# Nanobody variants against a Clostridia DUF2262 domain-containing protein

Target, a DUF2262 domain-containing protein from Clostridia (possibly one domain of it): MAEEPGKCRYIMGILEKNKKSKGTAFVYDENNDYYKMEINGIEFVCDSIHSDYEKHAVELAQAYEKRLPDIVDYLMPDIKEMFGITNPDVIANSLGKPSIDLDRGTLTYLEHTMDSLHIIEMEFDGIFTAFYNSCIDG

Starting nanobody, numbered sequentially along the chain: DVQLQASGGGSVQAGGSLRLSCVASQNVFGGYIMGWYRQVPGSQRERVALIYNRMIAYAGSVEGRFTISRDNAKNSIYLQMNNLKPEDSAVYYCRAYYGEDYWGQGTQVTVSS

Predicted structure:
């Protein structure tokens, strides 16, 4: 049975028919009961919009490119083991669009081009301040 | 074990639409990689669209034309395919993965020019 609409959402602008919000970029997906938005080619998701999420997403999006080499270095052991790739530039160019779950603090690469079946995921704190729990699963 | 039943394929003219459905035999809500993959004879299966937790991803060749969605109450995922092109012709398979791989039997999509 579908969730009650409105109990789990904070969406300015969703009442605007075509769901483009100007004051907040979060769009509610009623069929899947979650919120999403995109900044600088990065997709952000959450189950509930907390007051600091939009600011946090902007900060993460602004920091991503500078932190990407360190993210690649962190993922390297798993990528080498699974795919045999060790060139950091090749890896960076192969990761594709990042997705960030704001509730869990995870960074996931669903659109990487290293194969068709696996996903690459890791956890982080803050504004990519620390990295944890890398995993290639699939 | 999870059993997946895919349906909704068929033949359409270029520019047309189809909606694929995949029904799972049990709850596949949390933690599963769920998605649609396609294969033409002689090639490997390629990722078309997937859902992992709340994140959705598409192959670049279908982005903007295809939409994956899920109905947890029906243990189902769907693929709405709009503006179909001949190069979309393939057998489409649904997948559920959680430590083990489960695949549907596939449904043929044929797009005529």

All structures and effects on binding here were computed by modelling the interface, and none was measured.

## Variant 1: p.Asn53Gln and p.Arg95Trp

In the starting template, CDR2 Asn53 had no steady target contact, while CDR3 Arg95 lay against target Leu117 and hydrogen-bonded to its backbone. The pair gave a large predicted loss. The complex could not be modelled with confidence. Tryptophan may have fitted poorly in place of the flexible arginine, but neither mutation was tested alone.

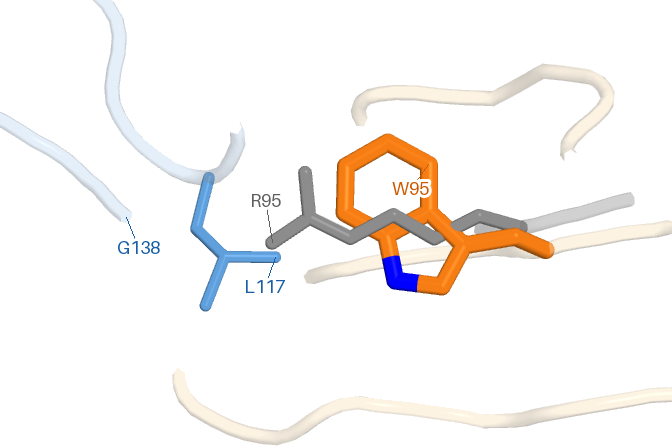
Close-up of p.Arg95Trp near target Leu117 and Gly138, with the old side chain gray, the new one orange and target residues blue. Dashes in these pictures mark polar contacts in a single prediction; the discussion ignores those that don't recur across predictions.

## Variant 2: p.Tyr52Arg

Tyr52 in CDR2 rested on target Thr108, Leu110, Ile119 and Glu121, hydrogen-bonding to the glutamate. Predicted affinity was lower with arginine. It formed salt bridges to target Glu121 and Asp137 and kept Ile119, but left Thr108 and Leu110. The new charge pairs apparently could not replace the ring's packing.

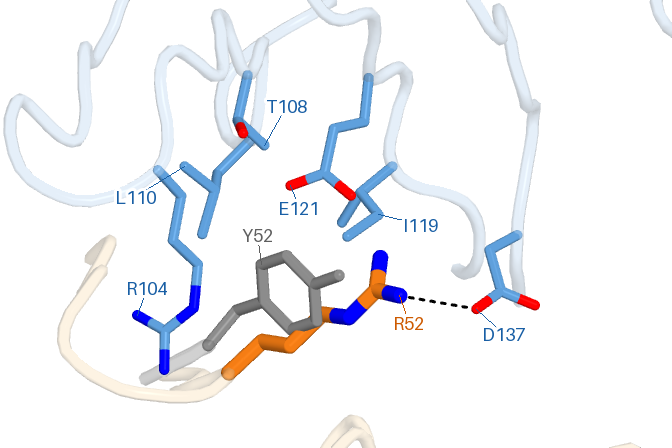
p.Tyr52Arg with target Thr108, Leu110, Ile119, Glu121 and Asp137.

## Variant 3: p.Arg54Tyr

Arg54 in CDR2 contacted target Tyr34, including through a backbone hydrogen bond, and formed a salt bridge with Asp47, close to the like-charged target Arg104. Tyrosine scored about level with the template, which was kept. The ring touched target Tyr34, Val45, Cys46, Asp47 and Asp101 and hydrogen-bonded to Asp103. Broader packing and relief from repulsion probably offset the lost salt bridge.

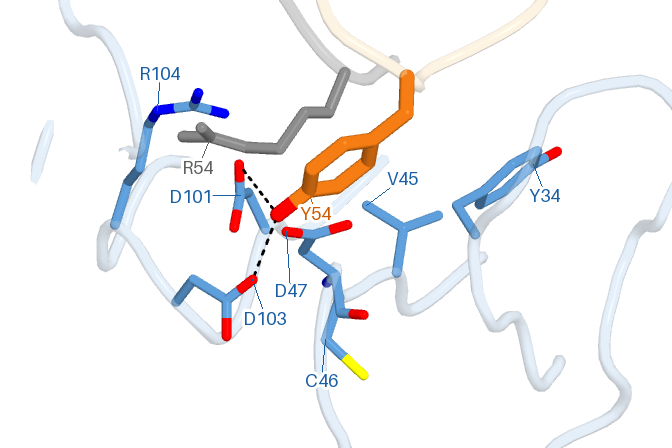
p.Arg54Tyr among target Tyr34, Val45, Asp47, Asp101, Asp103 and Arg104.

## Variant 4: p.Arg54Gly and p.Ala57Leu

Arg54 engaged target Tyr34 and Asp47, and CDR2 Ala57 sat against target Leu110 and Glu111. This variant was predicted to bind more weakly. Gly54 made only a backbone hydrogen bond to target Lys36, and Leu57 found no new partners. The nanobody shifted, pulling its Arg95 off target Leu117. Either the missing side chain or the added bulk could have unsettled it.

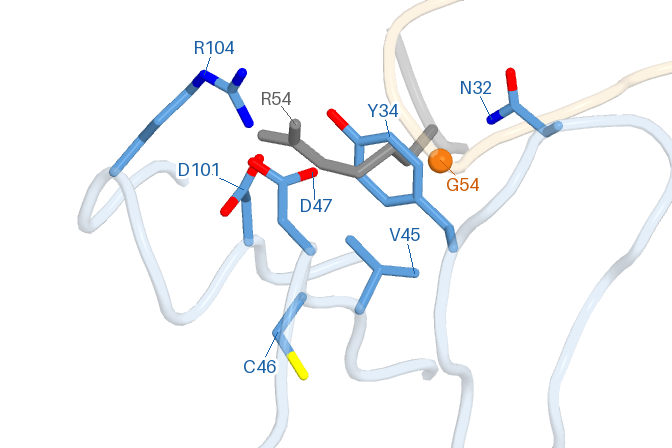
p.Arg54Gly near target Tyr34, Asp47 and Arg104.

## Variant 5: p.Ala57Lys

Ala57 placed its methyl group against target Leu110 and Glu111. Lysine was expected to hurt binding badly. No reliable bound structure emerged, so contacts could not explain the result. A long, charged side chain may have lacked room here, despite the nearby glutamate.

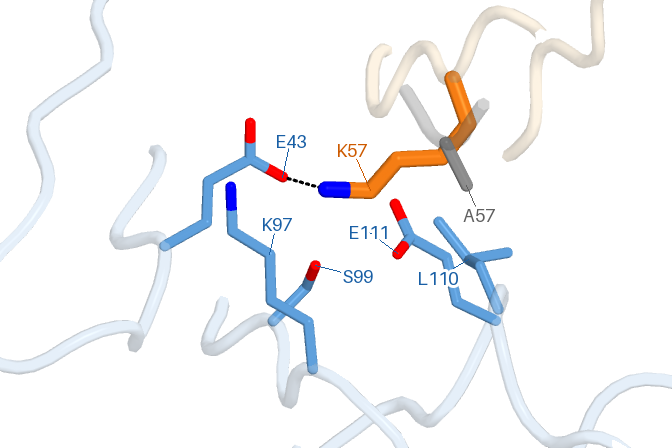
p.Ala57Lys near target Glu43, Leu110 and Glu111.

## Variant 6: p.Arg54Lys and p.Met55Leu

Arg54 had one acidic partner, target Asp47, and CDR2 Met55 covered target Val45, Ser99, Thr108 and Leu110. Predicted affinity was higher, and this variant became the template. Lys54 formed salt bridges with target Asp47, Asp101 and Asp103 while lying along Tyr34, Val45 and Cys46. Leu55 kept methionine's partners, and nanobody Tyr37 gained a hydrogen bond to the backbone of target Ser116. Lysine's compact charged tip plausibly suited the aspartate cluster, although leucine may also have contributed.

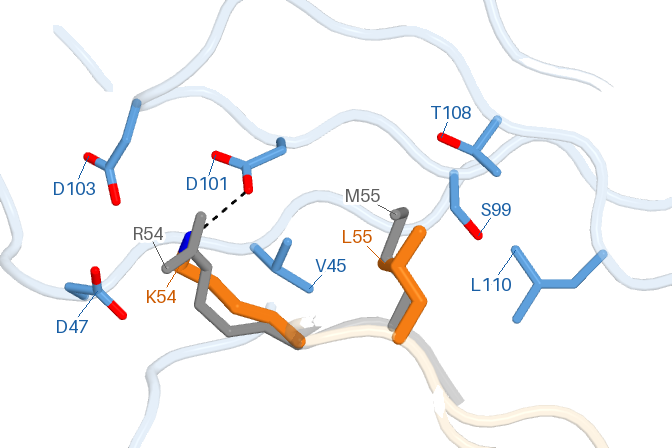
p.Arg54Lys and p.Met55Leu with target Val45, Asp47, Ser99, Asp101, Asp103, Thr108 and Leu110.

## Variant 7: p.Asn53Tyr and p.Arg95Lys

Asn53 only grazed target Arg104, whereas Arg95 held target Leu117 by packing and a hydrogen bond. The variant scored below the template. Tyr53 settled against target Arg104, but Lys95 left Leu117 for the backbone of Gly138, and nanobody Tyr37 lost target Ser116 and Leu117. If position 95 was responsible, positive charge alone was insufficient without arginine's reach and shape.

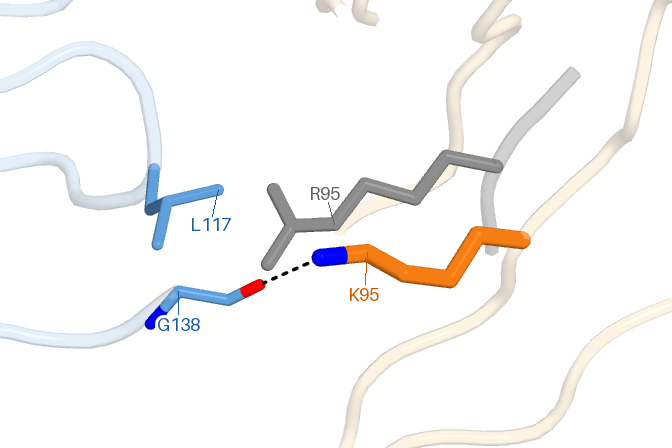
p.Arg95Lys beside target Leu117 and Gly138.

## Variant 8: p.Ile56Thr

Ile56 in CDR2 made only glancing contact with target Asn32, Tyr34 and Leu110. Threonine brought a predicted gain and was carried into the template. It too touched the target only lightly, now including Glu43. Elsewhere, nanobody Ile33 reached target Asp137, framework Ile68 made a backbone hydrogen bond to target Asn32, and framework Ser69 met target Asn31. The benefit seemed indirect, with a smaller, polar residue perhaps letting the framework settle closer.

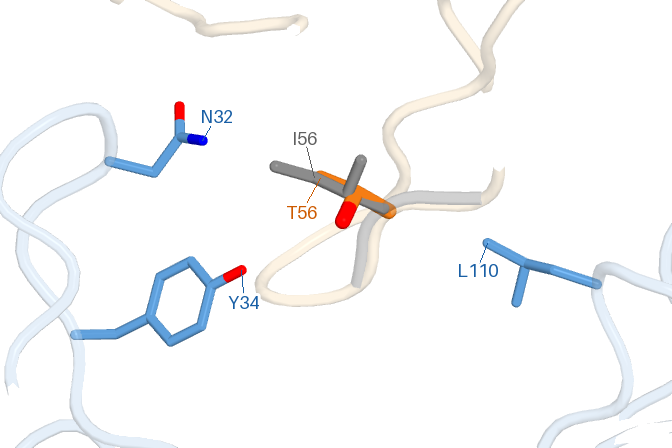
p.Ile56Thr near target Asn32, Tyr34 and Leu110.

## Variant 9: p.Ile51Val and p.Ala57Pro

Ile51 in CDR2 brushed target Asn32, and Ala57 lay against target Leu110 and Glu111. Together the mutations lowered predicted affinity. Pro57 kept alanine's partners, while Val51 had no steady contact. Nanobody Thr56 gained a hydrogen bond to target Asn32, but the three contacts gained elsewhere in variant 8 disappeared. Proline's constrained backbone or valine's smaller volume may have reshaped CDR2.

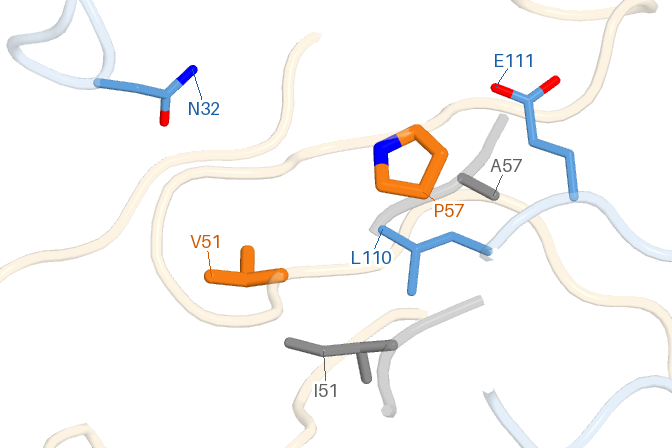
p.Ile51Val and p.Ala57Pro with target Asn32, Leu110 and Glu111.

## Variant 10: p.Leu55Tyr and p.Tyr97Lys

Leu55 covered target Val45, Ser99, Thr108 and Leu110, while CDR3 Tyr97 touched target Asp137 and Gly138 and hydrogen-bonded to the aspartate. The result was a large predicted loss. Tyr55 added target Ile100 and Asp101, bonding to the latter's backbone. Lys97 bonded to the backbone of target Gly138 without pairing with Asp137, and nanobody Trp103 lost target Leu117. The extra contacts did not explain the drop, which might have reflected crowding at 55 or a poorly placed charge at 97.

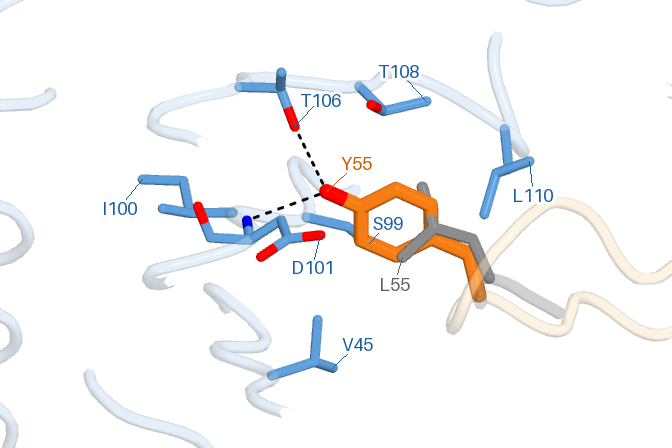
p.Leu55Tyr among target Val45, Ser99, Ile100, Asp101, Thr108 and Leu110.

## Variant 11: p.Gly30Met and p.Tyr97Asn

Gly30 in CDR1 had no steady partner, and Tyr97 contacted target Asp137 and Gly138. This pair was predicted to bind more tightly and became the template. Met30 also stayed clear of the target, while Asn97 kept only target Gly138. The hydrogen bond to target Asp137 thus appeared dispensable, but the contacts did not account for the gain, and neither mutation could be credited alone.

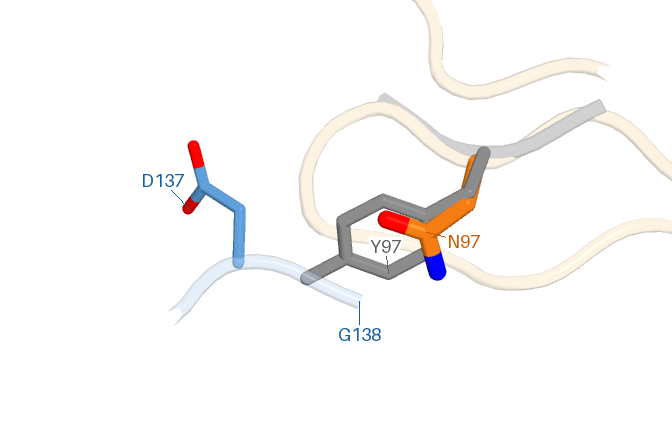
p.Tyr97Asn beside target Asp137 and Gly138.

## Variant 12: p.Lys54Tyr and p.Arg95Val

Lys54 paired with target Asp47, Asp101 and Asp103, and Arg95 gripped target Leu117. The variant scored far below the template. Tyr54 retained only target Tyr34, Val45 and Cys46. Val95 had no steady contact, and nanobody Leu50 and Trp103 lost target Leu110 and Leu117, respectively. Since tyrosine had matched arginine at 54 in variant 3, the loss probably combined the removal of lysine's salt bridges with a loosened hold on target Leu117.

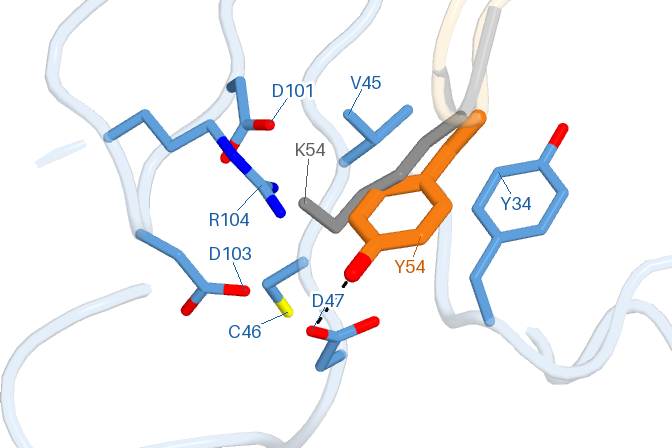
p.Lys54Tyr with target Tyr34, Val45, Cys46, Asp47, Asp101 and Asp103.

## Variant 13: p.Tyr52Ala and p.Asn97Tyr

Tyr52 now rested on target Thr108, Ile119 and Glu121, still hydrogen-bonding to the glutamate, and Asn97 touched target Gly138. Predicted affinity was much lower. Ala52 reached only target Leu110 and Ile119, and nanobody Lys54 lost some packing. Nanobody Tyr32 moved onto target Ile119 and Glu121, and Tyr97 regained its bond to target Asp137, but these did not compensate. Losing the ring at 52 was the likelier cause, though the reversion at 97 may have added to it.

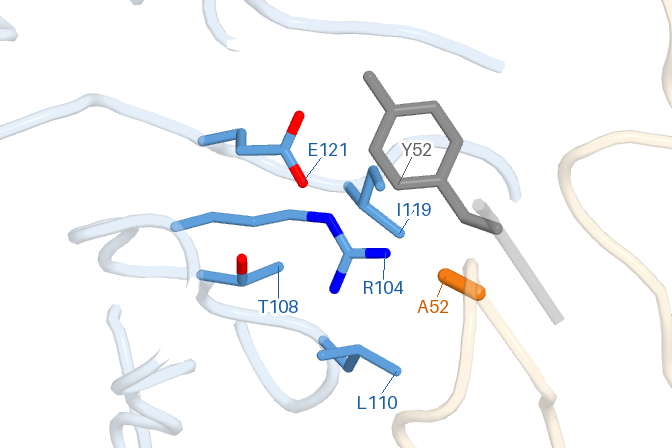
p.Tyr52Ala with target Thr108, Leu110, Ile119 and Glu121.

## Variant 14: p.Tyr52Glu

Tyr52 offered its ring to target Thr108 and Ile119 and its hydroxyl to Glu121. Glutamate was predicted to bind far more weakly. It packed only against target Ile119 and put a negative charge beside Glu121, while nanobody Leu50 lost target Leu110. Repulsion on top of lost packing could explain why the drop was larger than with arginine.

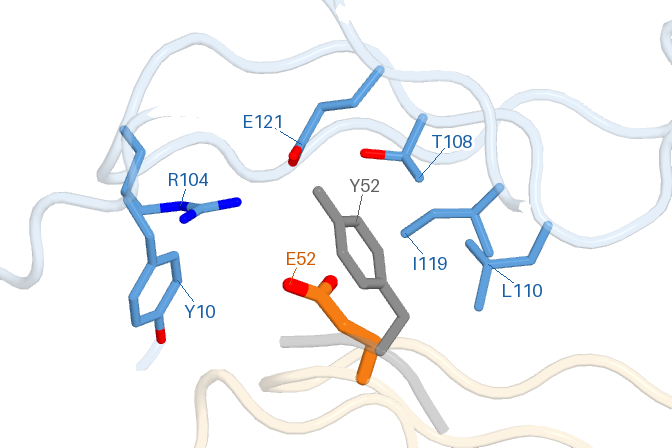
p.Tyr52Glu near target Thr108, Ile119 and Glu121.

## Variant 15: p.Asn97Gln

Asn97 touched only target Gly138. Lengthening it by one methylene was expected to hurt binding. Gln97 kept the same partner, so the contacts offered no explanation. The shorter amide may simply have suited the CDR3 conformation better.

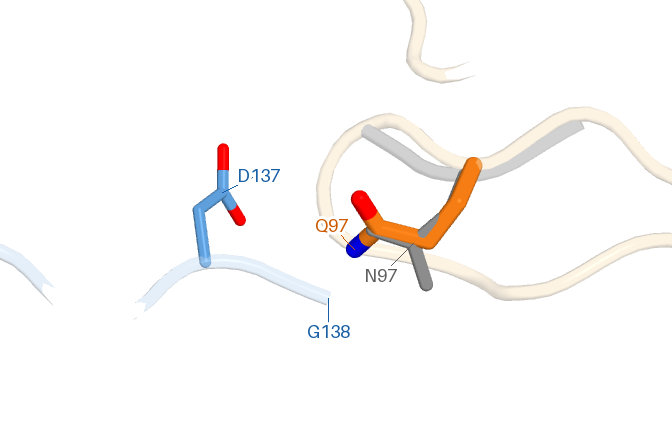
p.Asn97Gln beside target Asp137 and Gly138.

## Variant 16: p.Lys54Asn and p.Leu55Thr

Lys54 bridged target Asp47, Asp101 and Asp103, and Leu55 covered target Val45, Ser99, Thr108 and Leu110. The pair produced a predicted loss. Asn54 hydrogen-bonded to target Asp47 but made no salt bridges, and Thr55 bonded to target Ser99 while losing Val45 and Thr108. New CDR1 contacts with target Arg9 and Ile11 did not make up the difference. The short polar residues probably supplied too little charge and nonpolar surface.

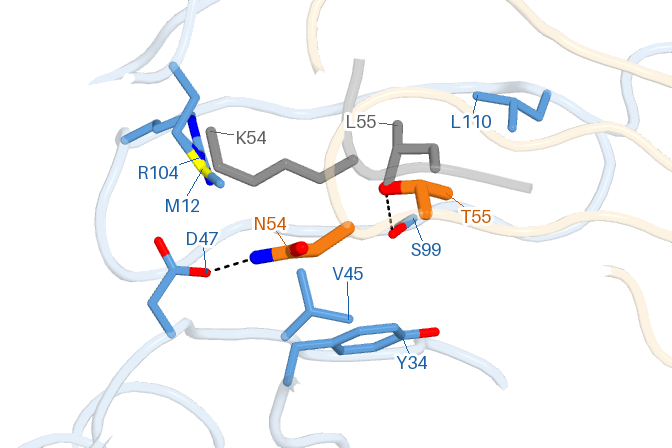
p.Lys54Asn and p.Leu55Thr with target Tyr34, Val45, Asp47, Ser99 and Leu110.

## The final design and what the target favored

Variant 11 was the best overall, carrying p.Gly30Met, p.Arg54Lys, p.Met55Leu, p.Ile56Thr and p.Tyr97Asn. Its interface was modelled confidently, and its predicted affinity was far higher than that of the starting nanobody.

Final sequence: DVQLQASGGGSVQAGGSLRLSCVASQNVFMGYIMGWYRQVPGSQRERVALIYNKLTAYAGSVEGRFTISRDNAKNSIYLQMNNLKPEDSAVYYCRANYGEDYWGQGTQVTVSS

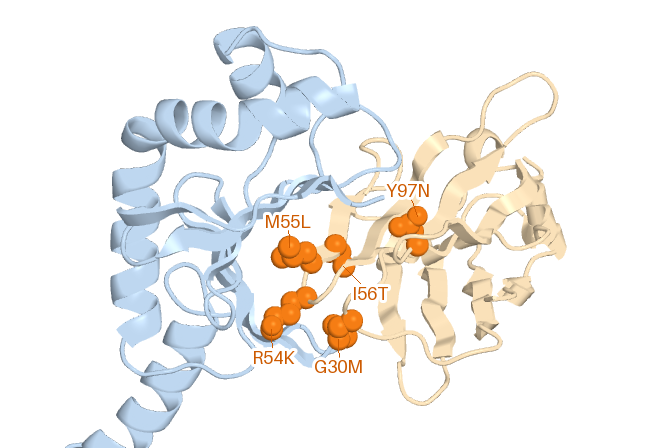
The whole final complex, with the target pale blue, the nanobody pale orange and side chains that differ from the start as orange spheres.

The predictions favored an interface carried largely by CDR2. Nanobody position 52 did best with tyrosine, covering target Thr108 and Ile119 and hydrogen-bonding to Glu121. The preferred pair at 54 and 55 was lysine, reaching target Asp47, Asp101 and Asp103, and a medium-sized aliphatic residue over target Val45 and Leu110. Small residues were favored next along the chain: threonine at 56 and alanine at 57.

Beyond CDR2, the models favored keeping nanobody Arg95, Tyr37 and Trp103 around target Leu117, with asparagine rather than glutamine at 97. Every variant that replaced Arg95 scored lower, though each carried a second mutation. The predictions argued most clearly against removing the ring at 52, especially for an acid, and against lysine at 57.